# Antibody mutations against a stress-response A/B barrel protein

The target is a stress-response A/B barrel domain-containing protein from Actinomycetes.

Target sequence: MLHHVIALRFHEGTTASDIQRMADGLLGLKDVIGTIRSMRMGRDLQIRPDNFEFASLIEFDDEAGYLEFRDHPAHQRVVRELIQPIMAERAGVVFLAP

Starting antibody Fv, numbered sequentially along each chain: VH: EVQLVQSGAEVKKPGESLKISCKGSGYTFTDYMIGWVRQMPGKGLEWMGIILIEELISRYSPSFQGQVTISADKSITTAYLQWSSLKASDTAMYYCARVKKRRNVFLYDLWGQGTLVTVSS VL: DIVMTQTPLSSPVTLGQPASISCRSSQSLLSGSNKQQLSWLQQRPGQPPRLLIYEASKRFSGVPDRFSGSGAGTDFTLKISRVEAEDVGVYYCMQVWIQPYTFGGGTKVEIK

Every structure and binding effect here is predicted by computation, not measured in a laboratory.

## The target's D44 to E53 stretch and E12

What impact does light S31H have on binding strength? Predicted binding strength falls sharply, and the starting design remains the current lead. Light S31, in CDR-L1, rests against D50 in a target loop. With histidine there, the complex cannot be modelled with confidence, so we have no new contacts to inspect. A bulky ring may not fit where serine does, but that is only an inference.

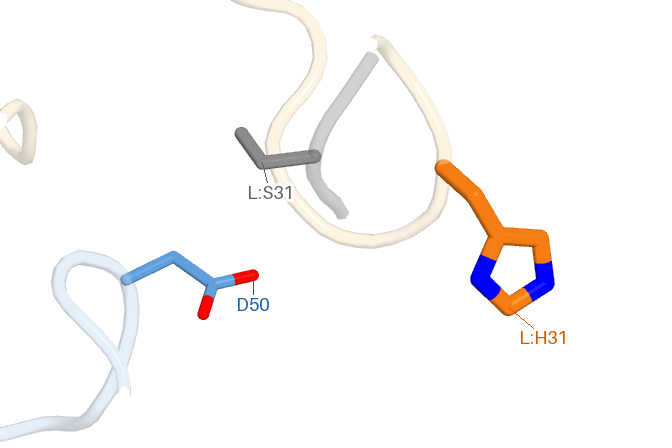
Light S31H is shown near target D50, with the old side chain in gray, the new one in orange and the target in blue. Dashes in these pictures mark polar contacts in a single prediction; the text goes by what most predictions agree on, which may be fewer bonds.

What's the likely effect of heavy K101R? Likely a gain in binding, and this variant becomes the current lead. The lysine, in CDR-H3, forms a salt bridge with target E53, lies against target P49 and hydrogen-bonds to the backbone of target P49 and N51. Arginine keeps the positive charge but pairs with target D44 instead, while resting against target Q46 and P49. Its longer reach and flat guanidinium group may suit this loop well enough to outweigh the lost hydrogen bonds.

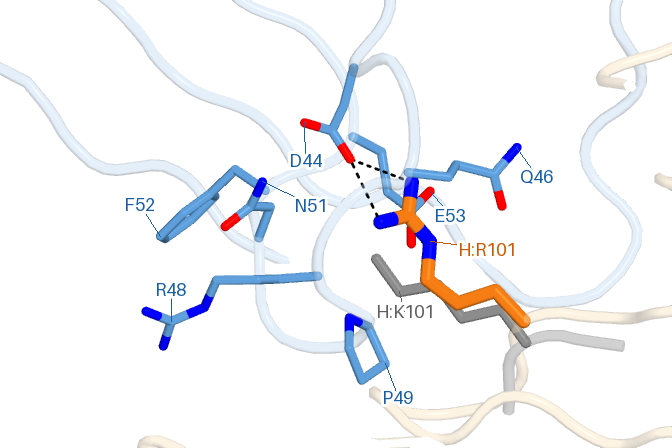
Heavy K101R is shown with target residues including D44, Q46, P49, N51 and E53.

How does heavy R102K look for binding? Unremarkable, with predicted binding about the same, so the arginine stays. Heavy R102, the next residue in CDR-H3, lies against target E12 and forms a salt bridge with it. Lysine keeps the contact but loses the bridge. We can infer that this particular bridge adds little, at least while a positive side chain remains near the glutamate.

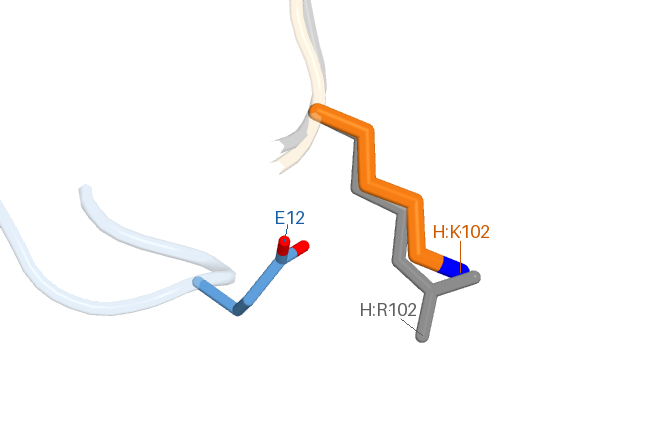
Heavy R102K is shown with target E12.

Is there any binding benefit from light S33A? No benefit and no harm are predicted, and the current lead is unchanged. This CDR-L1 serine only grazes target D50, and alanine does the same. The mutation removes a hydroxyl group that appears to do little for the interface.

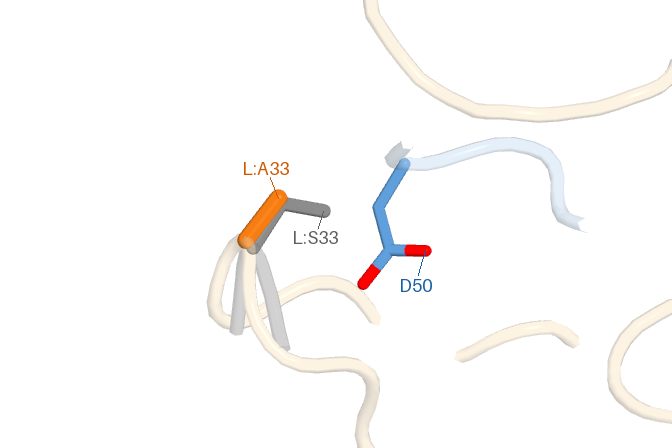
Light S33A is shown with target D50.

## The heavy-chain rim and the target's Q46 to D50 segment

How does binding shift, if at all, with heavy E54M? It shows no real shift in the prediction, so the glutamate stays. Heavy E54, in CDR-H2, has no lasting contact with the target, and methionine just reaches target A16. A hydrophobic side chain generally helps when it becomes buried, and so glancing a touch probably buries very little.

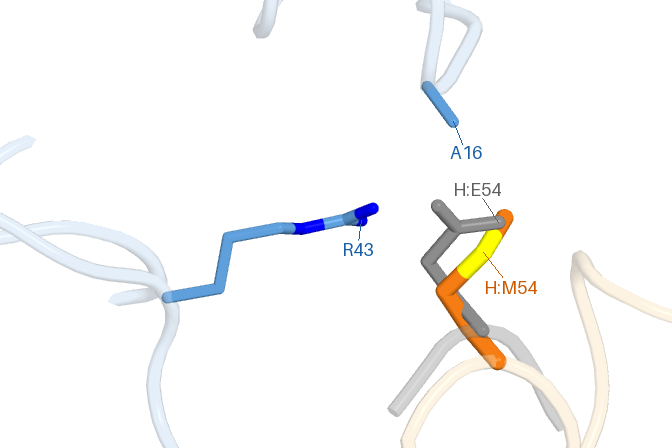
Heavy E54M is shown with target A16 and R43.

Is the light W97Y variant worse at binding than the current lead? No, it is predicted to be about equivalent, and it is not carried forward. The tryptophan, in CDR-L3, lies across target R48, P49 and D50, whereas the smaller tyrosine only brushes them. Nearby, light Y101 gains a hydrogen bond to the backbone of target I47. That bond, or the retained aromatic ring, may make the looser fit tolerable.

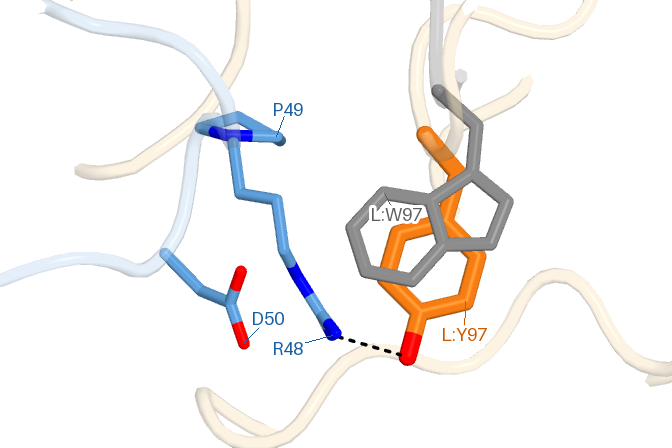
Light W97Y is shown with target R48, P49 and D50.

What does heavy M33K do to binding strength? Computed binding strength decreases, and the methionine stays. Heavy M33, in CDR-H1, sits against target Q46, and so does lysine, so the contacts alone do not explain the loss. One possibility is that lysine brings a charge into a partly sheltered spot, where a neutral glutamine cannot balance it.

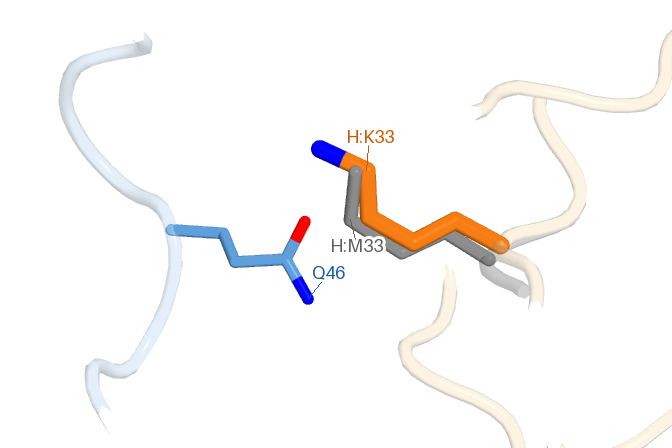
Heavy M33K is shown with target Q46.

What effect should we expect from heavy M33H? Likely a loss in binding, so the current lead again keeps methionine. Histidine preserves the contact with target Q46 and even adds a hydrogen bond to it. A new hydrogen bond need not be a net gain, because polar groups must give up water to form it. Taken with the lysine result, this step suggests that the position prefers a flexible, nonpolar side chain.

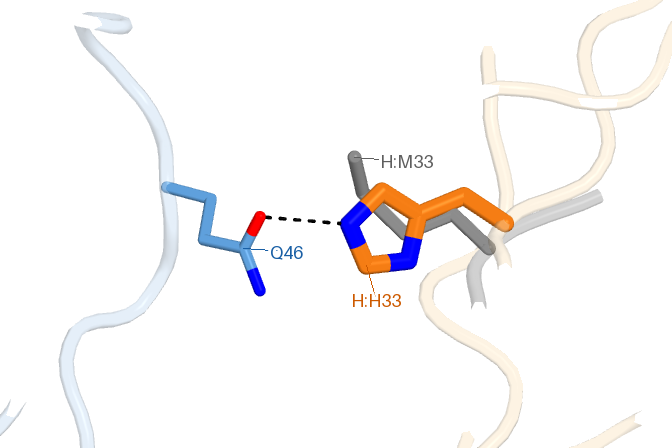
Heavy M33H is shown with target Q46.

How does light S31D look for binding? Poor: modelled binding deteriorates, and the serine stays. Aspartate lies against target D50 as serine does, but it places one negative charge beside another.

Other contacts rearrange too. Heavy R101 and light Y101 gain hydrogen bonds to the backbone of target N51 and I47, respectively, and light W97 trades its packing against target D50 for a hydrogen bond. Charge repulsion plausibly outweighs these additions. Since histidine also fares badly here, light position 31 seems to favor a side chain that is both small and uncharged.

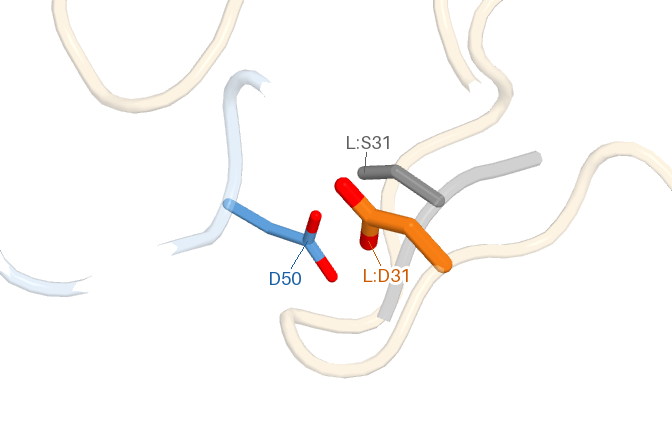
Light S31D is shown with target D50.

Does light W97Q bring any binding benefit? None. It is a predicted liability, and the tryptophan stays. Where tryptophan covers target R48, P49 and D50, glutamine only skims R48 and P49. Tyrosine also makes scant contact yet is tolerated, so lost packing cannot be the whole explanation. Glutamine lacks an aromatic ring, and its variant gains no hydrogen bond elsewhere; either difference could matter.

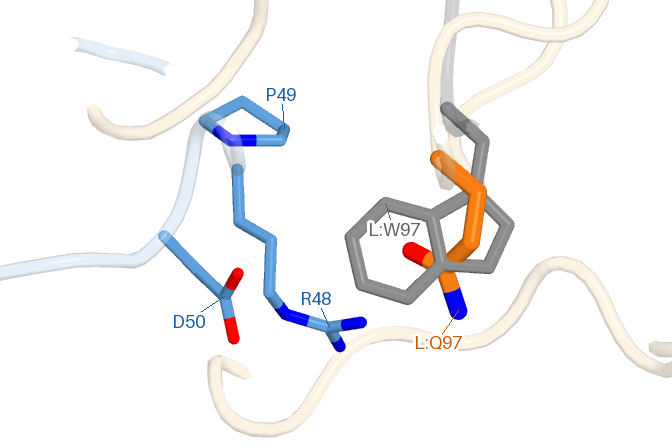
Light W97Q is shown with target R48, P49 and D50.

Which way, if either, does binding shift with light Q99E? It shifts upward in the prediction, and the mutation joins heavy K101R in the current lead. Glutamine and glutamate at this CDR-L3 position both make only faint contact with target Q46 and I47. The visible change is on the other antibody chain, where heavy R59 gains a hydrogen bond to the backbone of target Q46. The new negative charge may help orient that arginine, which would make the benefit indirect.

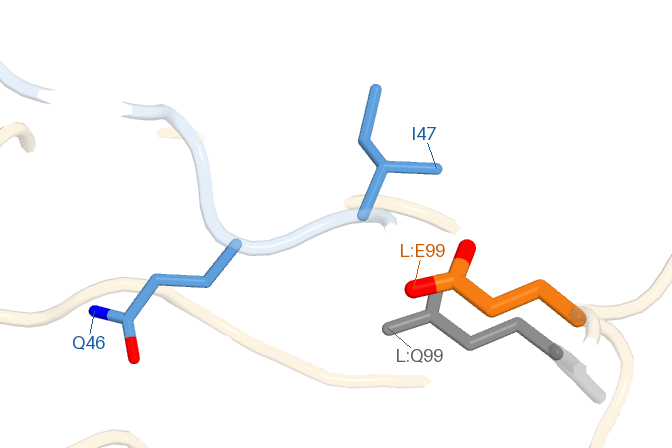
Light Q99E is shown with target Q46 and I47.

## The edges of the site and the CDR3 loops

Does the heavy E55K variant bind less well than the current lead? No, it is computed to be about equivalent, and the glutamate stays. Heavy E55, in CDR-H2, brushes target R43 and D44, while lysine brushes target L45 instead. That a full charge reversal matters so little suggests a position largely exposed to water.

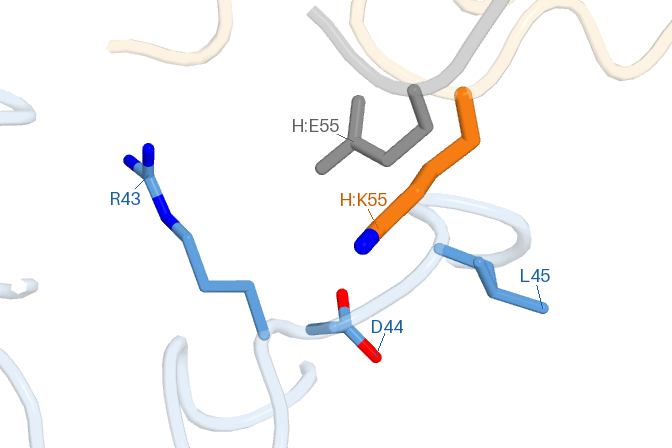
Heavy E55K is shown with target R43, D44 and L45.

What is the impact of heavy D31V on binding strength? Predicted binding strength decreases, so the aspartate stays. This CDR-H1 residue makes marginal contact with target A16, and valine has no consistent contact at all. So small a change does not account for the outcome. A branched, nonpolar side chain might disturb the antibody loop, but the contacts cannot tell us.

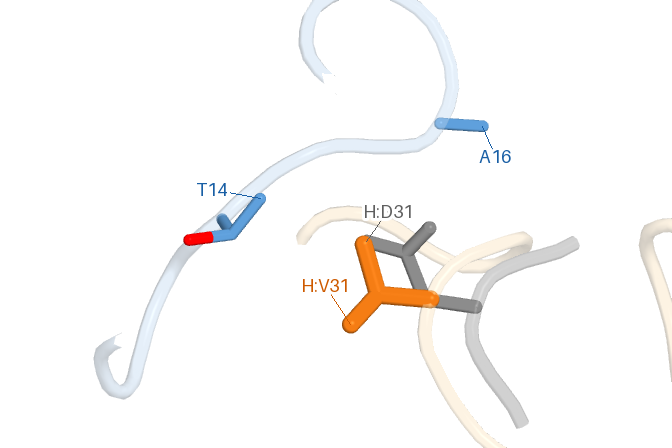
Heavy D31V is shown with target T14 and A16.

What's the likely effect of light S33A and light Y101H together? Likely a gain in binding, and both mutations enter the current lead. Light position 33 grazes target D50 before and after. In CDR-L3, light Y101 just touches target I47, whereas histidine makes no stable contact with the target. Elsewhere, light W97 exchanges packing against target D50 for a hydrogen bond to it, and light Q37 loses its packing against target P49.

These changes suggest that the light chain settles a little differently on the loop, though they do not clearly explain the gain. Light S33A alone is neutral in an earlier background and light Y101H is never tried alone, so the credit belongs to the pair.

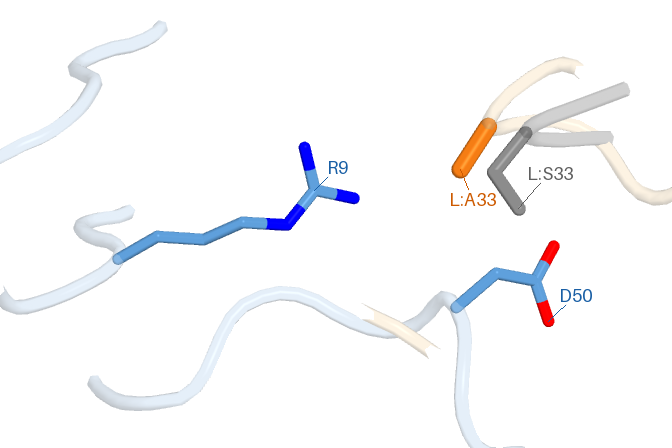
Light S33A is shown with target R9 and D50.

How does heavy S58P look for binding? Unremarkable, with modelled binding essentially unchanged, and the serine stays. Neither residue at this CDR-H2 position keeps in contact with the target. Proline restricts the backbone, but here that appears neither to help nor to hinder, even next door to heavy R59.

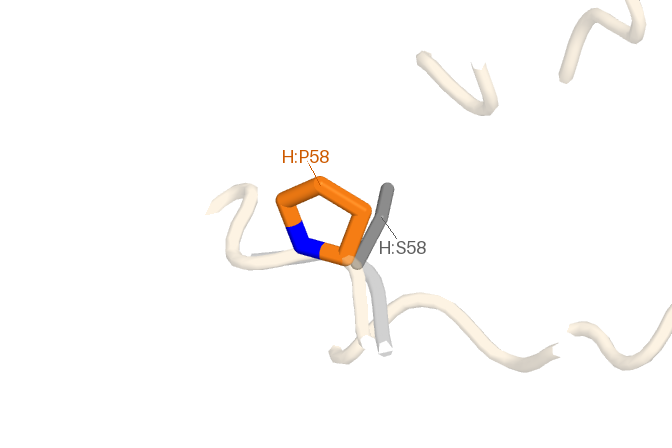
Heavy S58P is shown with no target residue close enough to be drawn.

Is there any binding benefit from heavy R101K? None. The return to lysine is a predicted liability, and the arginine stays. Lysine recovers the salt bridge with target E53 and the hydrogen bonds to the backbone of target P49 and N51, and it lies against P49 and E53. It gives up arginine's salt bridge with target D44 and its contact with target Q46.

Further along CDR-H3, heavy R103 loses its salt bridge with target E12, and heavy N104 no longer rests against target D50. Arginine is thus favored in both backgrounds, perhaps in part because it helps position the rest of the loop.

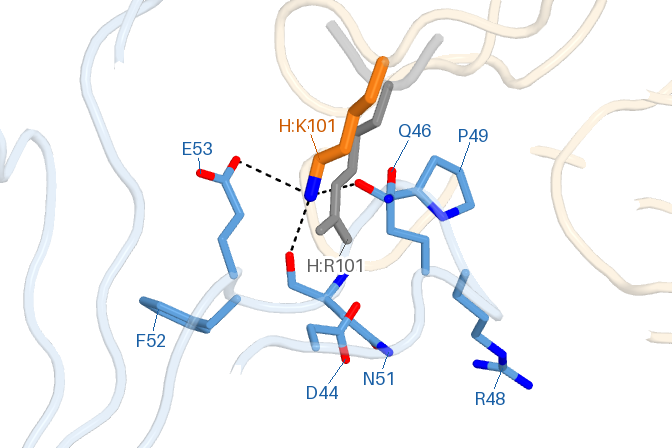
Heavy R101K is shown with target residues including D44, Q46, P49, N51 and E53.

## The interface as a whole

The best design of the series carries heavy K101R with light S33A, Q99E and Y101H. It is predicted to bind far better than the starting design, and its interface is modelled with confidence.

Its sequence: VH: EVQLVQSGAEVKKPGESLKISCKGSGYTFTDYMIGWVRQMPGKGLEWMGIILIEELISRYSPSFQGQVTISADKSITTAYLQWSSLKASDTAMYYCARVKRRRNVFLYDLWGQGTLVTVSS VL: DIVMTQTPLSSPVTLGQPASISCRSSQSLLSGANKQQLSWLQQRPGQPPRLLIYEASKRFSGVPDRFSGSGAGTDFTLKISRVEAEDVGVYYCMQVWIEPHTFGGGTKVEIK

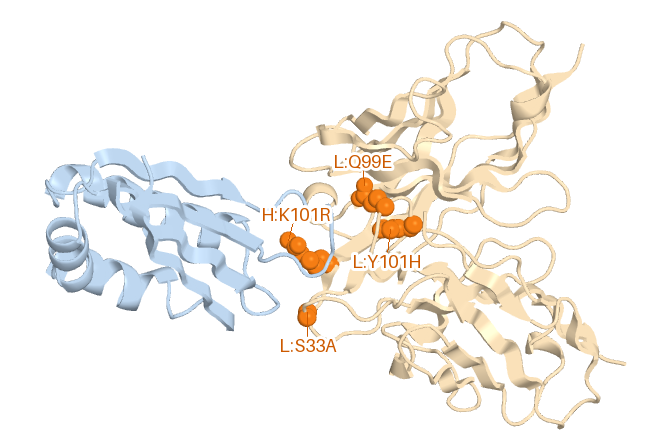
The final complex is shown with the target in pale blue, the binder in pale orange and the side chains that differ from the start as orange spheres.

So what does this target want from a binder? The predictions favor a close hold on its loop from D44 to F52, with further contacts at target R9 and E12. Positive side chains in CDR-H3 meet the target's acidic residues. Heavy position 101 does better with arginine, which reaches target D44, than with lysine. Heavy R102 and R103 pair with target E12, although lysine serves about as well at heavy 102.

Along the loop, the predictions favor nonpolar methionine at heavy 33 against target Q46, an aromatic ring at light 97 near target P49, and small, neutral serine at light 31 beside target D50. They also favor glutamate at light 99, possibly through heavy R59 and its hydrogen bonds to the target backbone, and the combination of alanine at light 33 with histidine at light 101.

Other residues help carry the modelled interface, though no step tests them. Heavy F106 covers target Q46, R48 and P49, heavy L52 meets target L45, and light I98 meets target R48. Heavy N104 hydrogen-bonds to target R9, as the backbone of light G32 does to target D50.

The predictions argue against bulk or negative charge at light 31, lysine or histidine at heavy 33, glutamine at light 97 and valine at heavy 31. The mutations tried at heavy 54, 55 and 58 make little difference, so the side chains in and around the hold on the target loop deserve attention first.